The nanobody covered a mostly helical surface of a Pseudomonas terpene synthase, where a hydrophobic stretch rich in leucine and alanine lay among charged and polar side chains. All structures and binding changes described here came from computation, and none was measured.

Target sequence: MWSNVSSEILFIASDLLGWFCCQDNLTDEDCTDPESLERQLRGIYNHAFTPNTTSRQPLAVGLADIIRRAGRLMSPLWKQRVGEQYLAYLAPCLVTLMHRAQGTQPGVEGYESLWQNAGGFQVCLEFIYLAQNIQLPSAVYYSPAWQELRSLALNLLKSVNDLLSFRMMENPDEDIYNLVTHLRHTQGYSPEQAALEVSHRIDQWARRFMSAQTLLPGRLAASGYDERAQERAMLCAQALHDQWRGNIAWHLMAPRYQSVRFAG

Starting nanobody: QVQLQESGGGLVQPGGSLRLSCAASGFTSRINNMRWYRQAPGEEREFVAFIIVIGGFTNYADSVKGRFTISRDNGKNTLYLQMNSLKPEDTAVYFCVAEVAGEPFSWGQGTQVTVSS

Modelled complex:
Amino acid sequence: MWSNVSSEILFIASDLLGWFCCQDNLTDEDCTDPESLERQLRGIYNHAFTPNTTSRQPLAVGLADIIRRAGRLMSPLWKQRVGEQYLAYLAPCLVTLMHRAQGTQPGVEGYESLWQNAGGFQVCLEFIYLAQNIQLPSAVYYSPAWQELRSLALNLLKSVNDLLSFRMMENPDEDIYNLVTHLRHTQGYSPEQAALEVSHRIDQWARRFMSAQTLLPGRLAASGYDERAQERAMLCAQALHDQWRGNIAWHLMAPRYQSVRFAG
Amino acid sequence: QVQLQESGGGLVQPGGSLRLSCAASGFTSRINNMRWYRQAPGEEREFVAFIIVIGGFTNYADSVKGRFTISRDNGKNTLYLQMNSLKPEDTAVYFCVAEVAGEPFSWGQGTQVTVSS
């Protein structure tokens, strides 16, 4: 949760959310072909993450400023990780454009490989380390224990967003990386049946997250990490928990989403 | 359940070339991206190269840009790293990594590259 962070960190987080809103408009509104979109997105990446690049493109300037401010507080390793997560976001952006142009949907294989990264939530999650002022060692960050928590948090963030976006979209079947849309297409579910299934998965993922969070100190101890390393990892795990739990609560309370009901 | 097996490491003189391979097996359809990392003794793991499976977009660490090329073989589930103009500072254990949707990252065992005059 961001409630106890410095004002500088709060402004960085706010600017990031605003940046993604503008980025979504670019990918939704104004691209004529995949090559043009790729050049624009790669230009944004290069300006933010590669030294000695310049750009006047507003999204590129905005992201570079966010990364510069956050990077002063963190490390080159953190900046590298954020860049890798941004690159993982490019593929679903481009594949979406290809499918819209063809009037097609991805098969199950294409959907499953890209869904988790389609919303950019993996980029946002890298900012929890900034909020906690903690840099996880690479061995912890890439451990199965940590990656399970991260992956479950992404599923929770992405799926709650998909539930609410599906309801709010004028043409919801056009969002090829929306889990509700995917279930309707592949399983023949009604909107209500698909929403119920997504709600069941959210419940399952939330329970798995809390179980994995409880087990994390023991798994790190078994790998040789001392109590300080365990405590620091637990602070980051609680930040992941707060992120997906707060996201669910916020969406249920926001006026534009108020009539969405979760079964169970 | 993706298993990764690296090969192609070895001893090479400065200015030489090596091609690393990484064979992926298991449920490879869920791989989102693949990467090469390296680790010299006593140092943190260092990002080397990145490729997104669908679309084929690549990126490189600044220290290897223009010298290394990451690629995948269509149809073989094999990741490559072509390393040219090798320098002593490229000496490290090189790891193949796959990000698998819904799973922890899969890591290979690593392959040693030694660049020695």

Residues were numbered sequentially along each chain, without an antibody numbering scheme. Each variant was built on the template, meaning the best design so far, initially the starting nanobody.

## Variant 1

N32I/E99Q was predicted to weaken binding greatly and was dropped. In the template, N32 in CDR1 hydrogen-bonded to the backbone of target S113, while E99 in CDR3 grazed target Q116 and N117. An isoleucine side chain cannot make that bond, but the variant could not be placed reliably, leaving the cause uncertain.

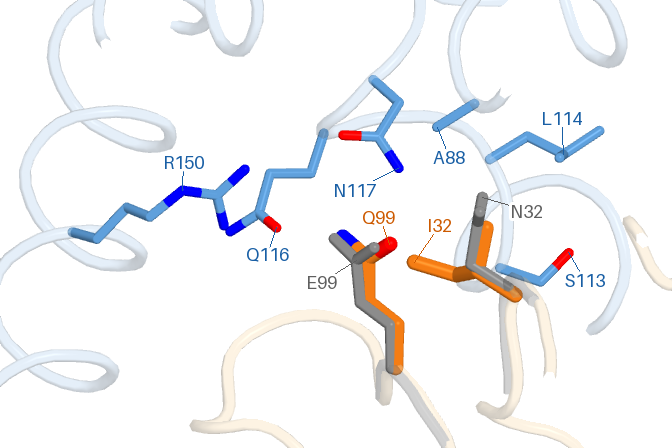
N32I/E99Q laid onto the template's pose near target S113, Q116 and N117, with old side chains gray, new ones orange and target residues blue. The close-ups each come from a single predicted structure, whose polar contacts are dashed; a bond that most other predictions lack is treated as absent in the text.

## Variant 2

N32S/A101G was predicted to be beneficial and became the template. S32 packed against target S113 in place of asparagine's hydrogen bond. In CDR3, A101 had rested on target S113, whereas glycine only brushed it and E112. Elsewhere, binder S29 gained a hydrogen bond to target E109, and binder I52 reached target L90. The smaller residues may together have let the loops settle better.

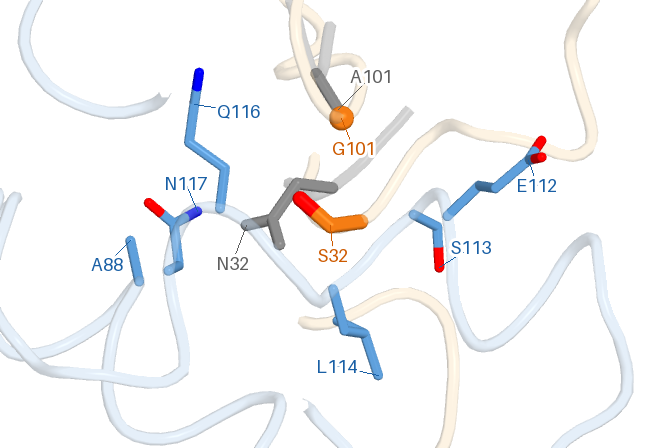
N32S/A101G beside target E112, S113 and L114.

## Variant 3

With S29H/G101Y, the nanobody was expected to be a much weaker binder, so the template stood. H29 in CDR1 still touched target E109, but its hydrogen bond moved to E112. Y101 added packing on target E112, W115 and Q116, while binder P104 lost its packing on target Q147. Tyrosine's bulk may have displaced CDR3 despite the added contacts.

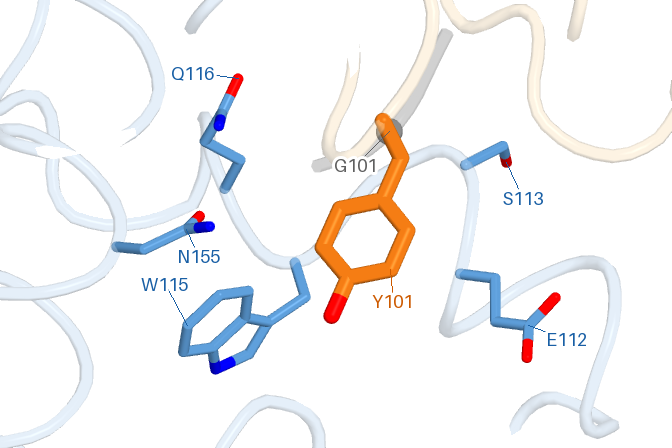
G101Y with target E112, W115 and Q116.

## Variant 4

F57E/N59V, both in CDR2, was predicted to be highly damaging and was discarded. F57 had lain against target R42, L87, L90 and L94. Glutamate formed a salt bridge with R42, but left L87 and L90 and approached the like-charged target E38. V59 kept asparagine's packing on target Y45 and L87 without its hydrogen bond to Y45. The new salt bridge apparently could not offset these costs.

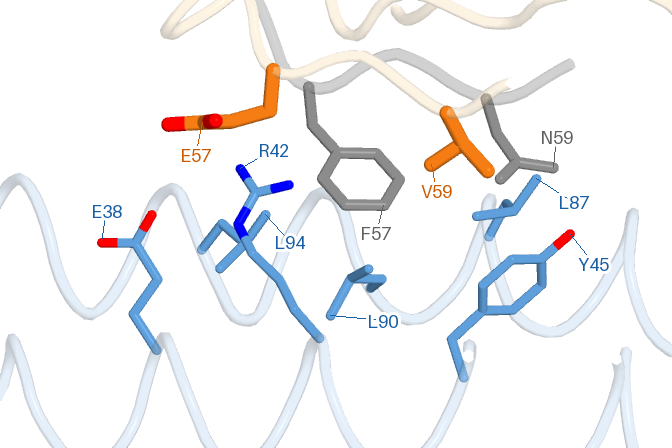
F57E/N59V among target E38, R42, Y45 and L87.

## Variant 5

A large loss of binding was predicted for F50S/E99P, which was not kept. F50 in CDR2 had covered target L87, and in this template E99 hydrogen-bonded to target N117. No dependable pose emerged. Serine's smaller hydrophobic surface or proline's loss of the carboxylate and constraint on CDR3 could each have contributed.

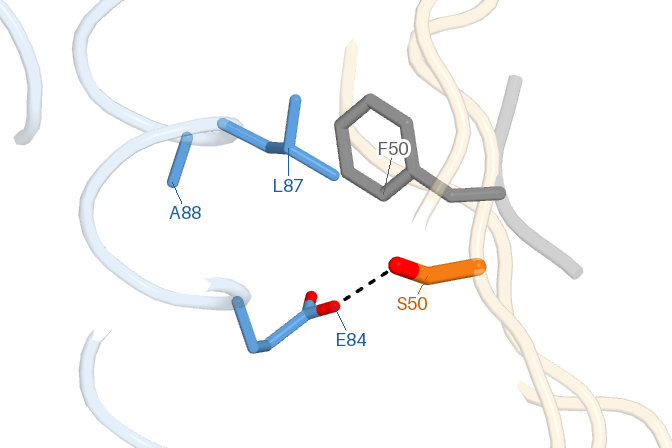
F50S near target E84, L87 and A88.

## Variant 6

G55H/G102V was predicted to strengthen binding and was carried forward as the template. G55 in CDR2 had made no lasting contact, whereas histidine hydrogen-bonded to target E38 and leaned on L94. V102 in CDR3 preserved glycine's backbone hydrogen bond to target S151 and added packing on W115 and N155. Both side chains plausibly filled unused space. The binder's framework also gained contacts, R45 with target S138 and Y142 and F47 with target Q80, although binder I52 left target L90.

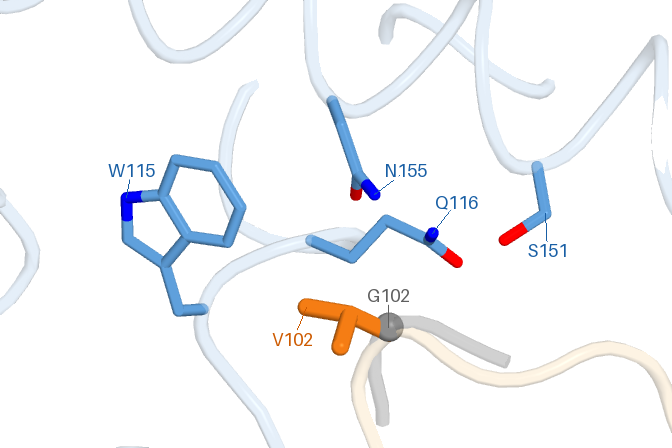
G102V beside target W115, S151 and N155.

## Variant 7

I54E/F105T was predicted to be neutral, and the template was retained. I54 in CDR2 had only skimmed target M98, while glutamate packed against V95 and M98 and hydrogen-bonded to H99. T105 in CDR3 turned a faint contact with target Q147 into a hydrogen bond. Binder I52 and V102 also gained contacts, but binder R35 lost its salt bridge to target E84, so gains and losses may have cancelled.

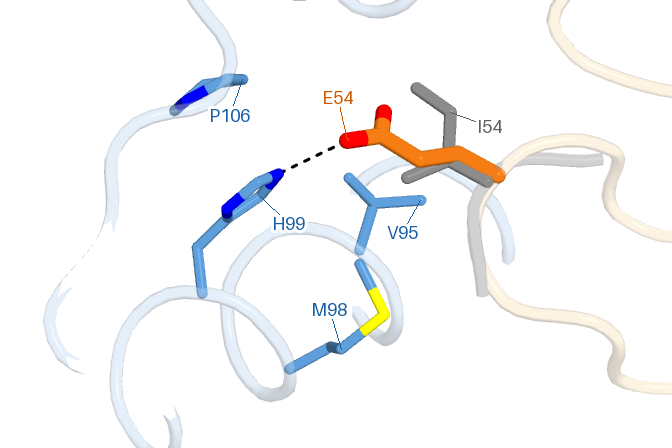
I54E with target V95, M98 and H99.

## Variant 8

I31M/H55N was rejected, as it was predicted to be very harmful. Position 31 in CDR1 grazed target S113 with either side chain. N55 lost histidine's hydrogen bond to target E38 and scarcely reached L94, making it the likelier cause. Binder R45 also lost contacts with target Q80 and Y142, although binder F105 picked up Y142.

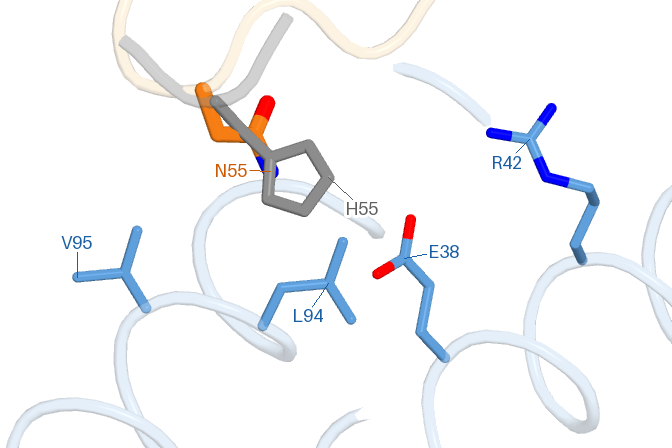
H55N near target E38 and L94.

## Variant 9

The CDR2 pair F50L/I52W was predicted to be strongly deleterious and was set aside. F50 had packed against target L87 and A88, whereas leucine hardly met L87. W52 kept isoleucine's contact with target A91 and extended to S113 and L114. The pose shifted, and hydrogen bonds to target E109 and Q80 disappeared, suggesting that redistributing bulk in the centre disturbed the edges.

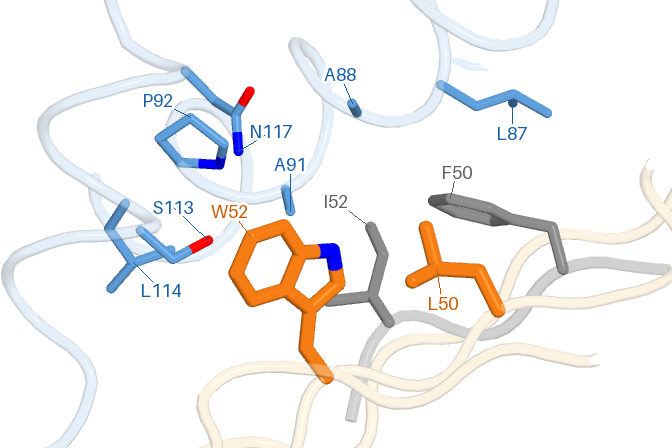
F50L/I52W among target L87, A88, A91, S113 and L114.

## Variant 10

F57D/P104K was expected to give a far weaker binder and was not adopted. Its placement was too uncertain to assign contacts. Aspartate probably suited the target leucines beneath F57 poorly, especially with target E38 nearby. Lysine might have complemented target E148, but it replaced a rigid CDR3 proline that had packed on both Q147 and E148.

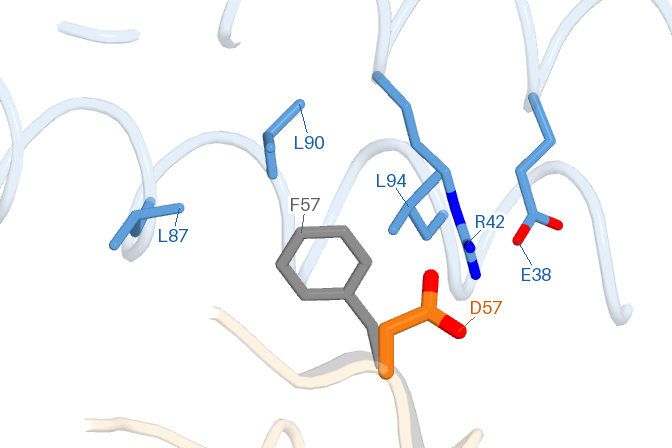
F57D laid onto the template's pose near target E38, R42, L87, L90 and L94.

## Variant 11

I31R/F57L was predicted to weaken binding severely, leaving the template unchanged. No reliable pose was obtained. I31 had made only glancing contact with target S113, so the loss of F57's broad ring was a plausible cause, even though leucine is hydrophobic. An effect of the new charge in CDR1 could not be excluded.

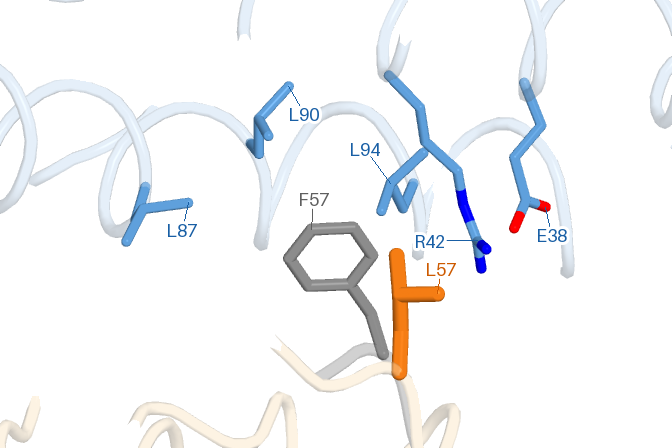
F57L laid onto the template's pose beside target R42, L87, L90 and L94.

## Variant 12

N33K/E99Q was predicted to be very damaging and was dropped. N33 in CDR1 had lightly touched target A88, and E99 had hydrogen-bonded to target N117. As with the earlier E99 replacements, the complex had no trustworthy arrangement. That pattern suggested a need for the carboxylate, though a long, charged lysine may also have fitted badly.

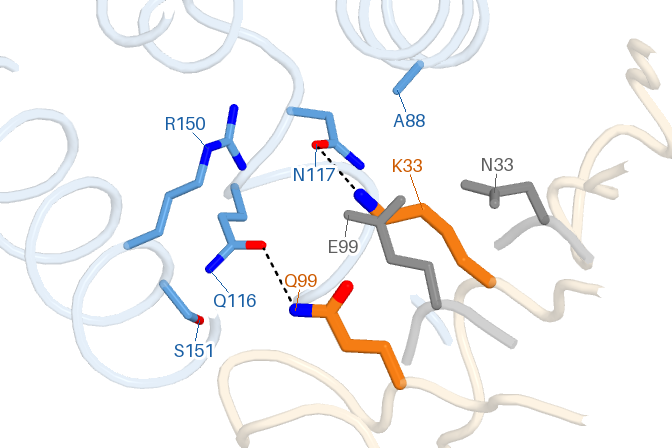
N33K/E99Q with target A88, N117 and R150.

## Variant 13

The template stayed after S32R/R35F, a CDR1 pair predicted to be highly deleterious. R32 packed on target S113 and L114, as serine did in this template. F35 lost arginine's salt bridge to target E84 and found no stable partner. Hydrogen bonds from binder S29 to target E109 and from binder R45 to target Q80 and S138 also vanished. Variant 7 had lost the same salt bridge without net cost, so that loss may not have been the whole explanation.

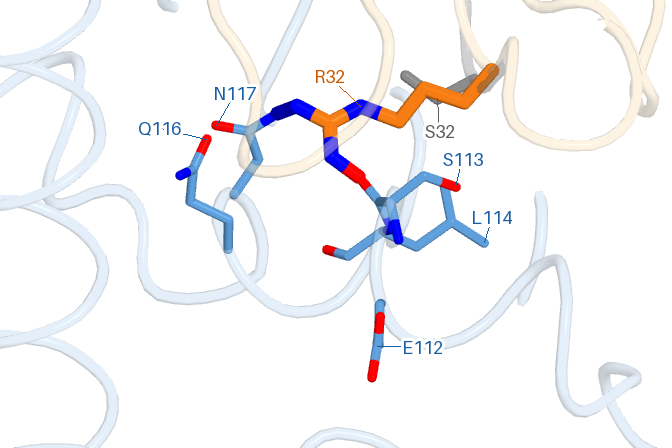
S32R beside target S113 and L114.

## Variant 14

For S32M/F50W, binding was predicted to weaken sharply, and neither mutation was kept. M32 added target A91 to serine's contacts, and W50 covered target L87 and A88 as phenylalanine had. However, binder S29 lost its hydrogen bond to target E109, and binder V102 came off target W115. The larger side chains may have held the loops away from the surface.

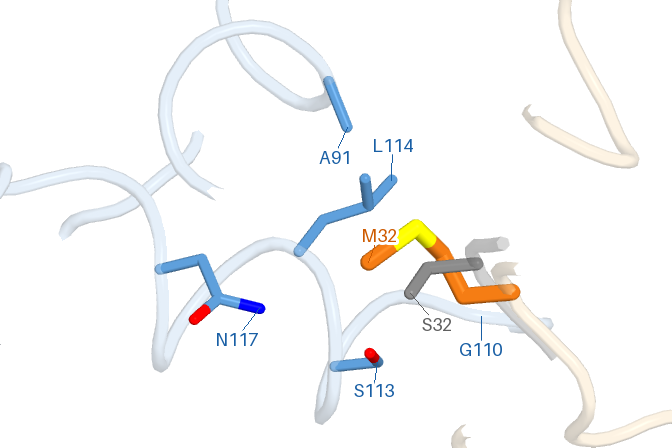
S32M with target A91, S113 and L114.

## Variant 15

S29D/H55N was predicted to be very harmful and was discarded. D29 exchanged serine's contacts with target E109 for a backbone hydrogen bond to G110, perhaps through charge repulsion. N55 again lost the bond to target E38, only brushing L94 and M98. New contacts formed with target E38, R42 and P144, but binder F57 left target L87, and binder R45 lost contacts with target S138 and Y142.

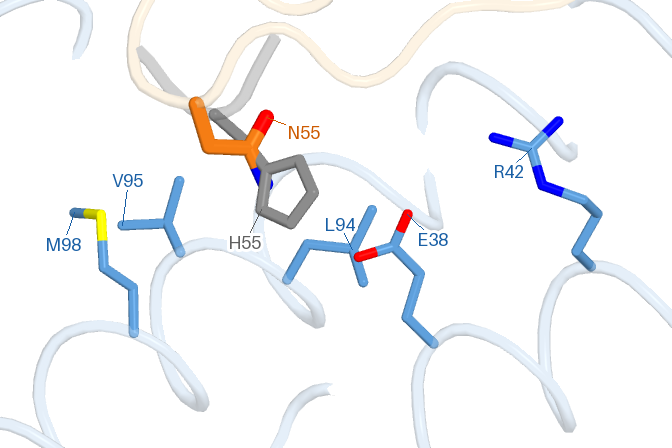
H55N near target E38, L94 and M98.

## Variant 16

Carrying F50I/F57W, the nanobody was expected to be a much weaker binder, and the template remained. I50 kept target L87 but lost A88, while W57 met the same target residues as phenylalanine. Binder N59 stopped packing on target Y45. These modest changes did not fully explain so large an effect.

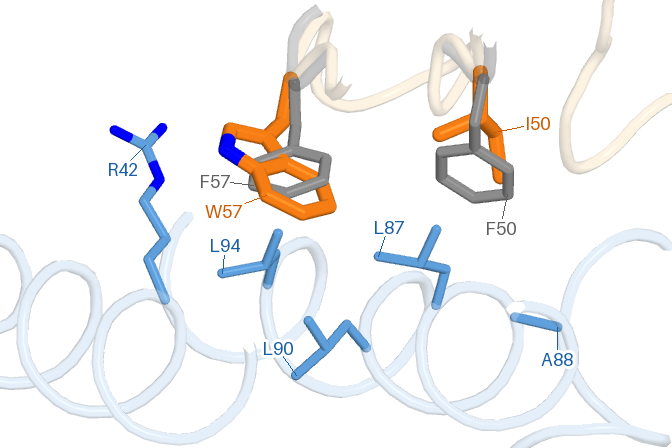
F50I/F57W among target R42, L87, A88, L90 and L94.

## Final design

Variant 6 was the best overall. It carried N32S/G55H/A101G/G102V, had a confidently modelled interface and was expected to be a far stronger binder than the starting nanobody.

Final sequence: QVQLQESGGGLVQPGGSLRLSCAASGFTSRISNMRWYRQAPGEEREFVAFIIVIHGFTNYADSVKGRFTISRDNGKNTLYLQMNSLKPEDTAVYFCVAEVGVEPFSWGQGTQVTVSS

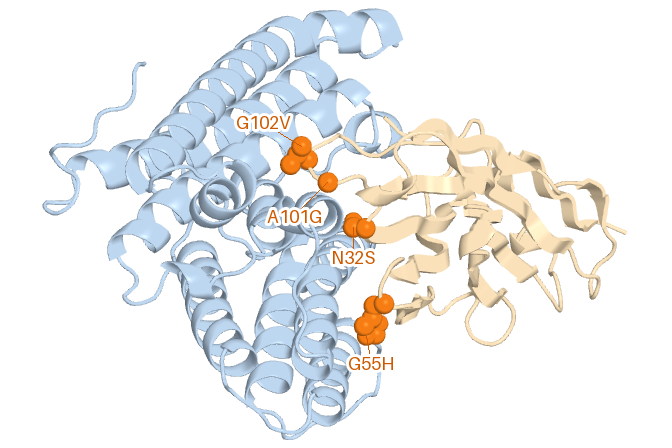
The whole final complex, with the target pale blue, the binder pale orange and side chains that differ from the start as orange spheres.

## What the predictions favored

Mutations always came in pairs, so preferences at single positions remained inferences. On the target's hydrophobic stretch from L87 to L94, the predictions favored phenylalanine at binder positions 50 and 57, with I52 alongside. Every variant replacing either ring fared much worse, even with another hydrophobic residue.

Around that core, they favored hydrogen-bonding side chains: binder S29, H55, N59 and E99, paired respectively with target E109, E38, Y45 and N117. Binder R35 supplied a positive charge opposite target E84. Small residues suited binder positions 32 and 101, and a compact hydrophobic valine suited 102. The binder's framework residues Y37, E44, R45, F47 and W107 covered the patch around target Q80, E84, S138 and Y142, but were never varied. Binder positions 54 and 105 jointly tolerated polar replacements.

The predictions argued against acidic residues at binder position 57, replacing E99, asparagine at 55, and extra bulk at 32, 52 or 101. Larger side chains often gained local contacts while established ones elsewhere were lost, so the favored design added side chains where there seemed to be room and kept the aromatic core intact.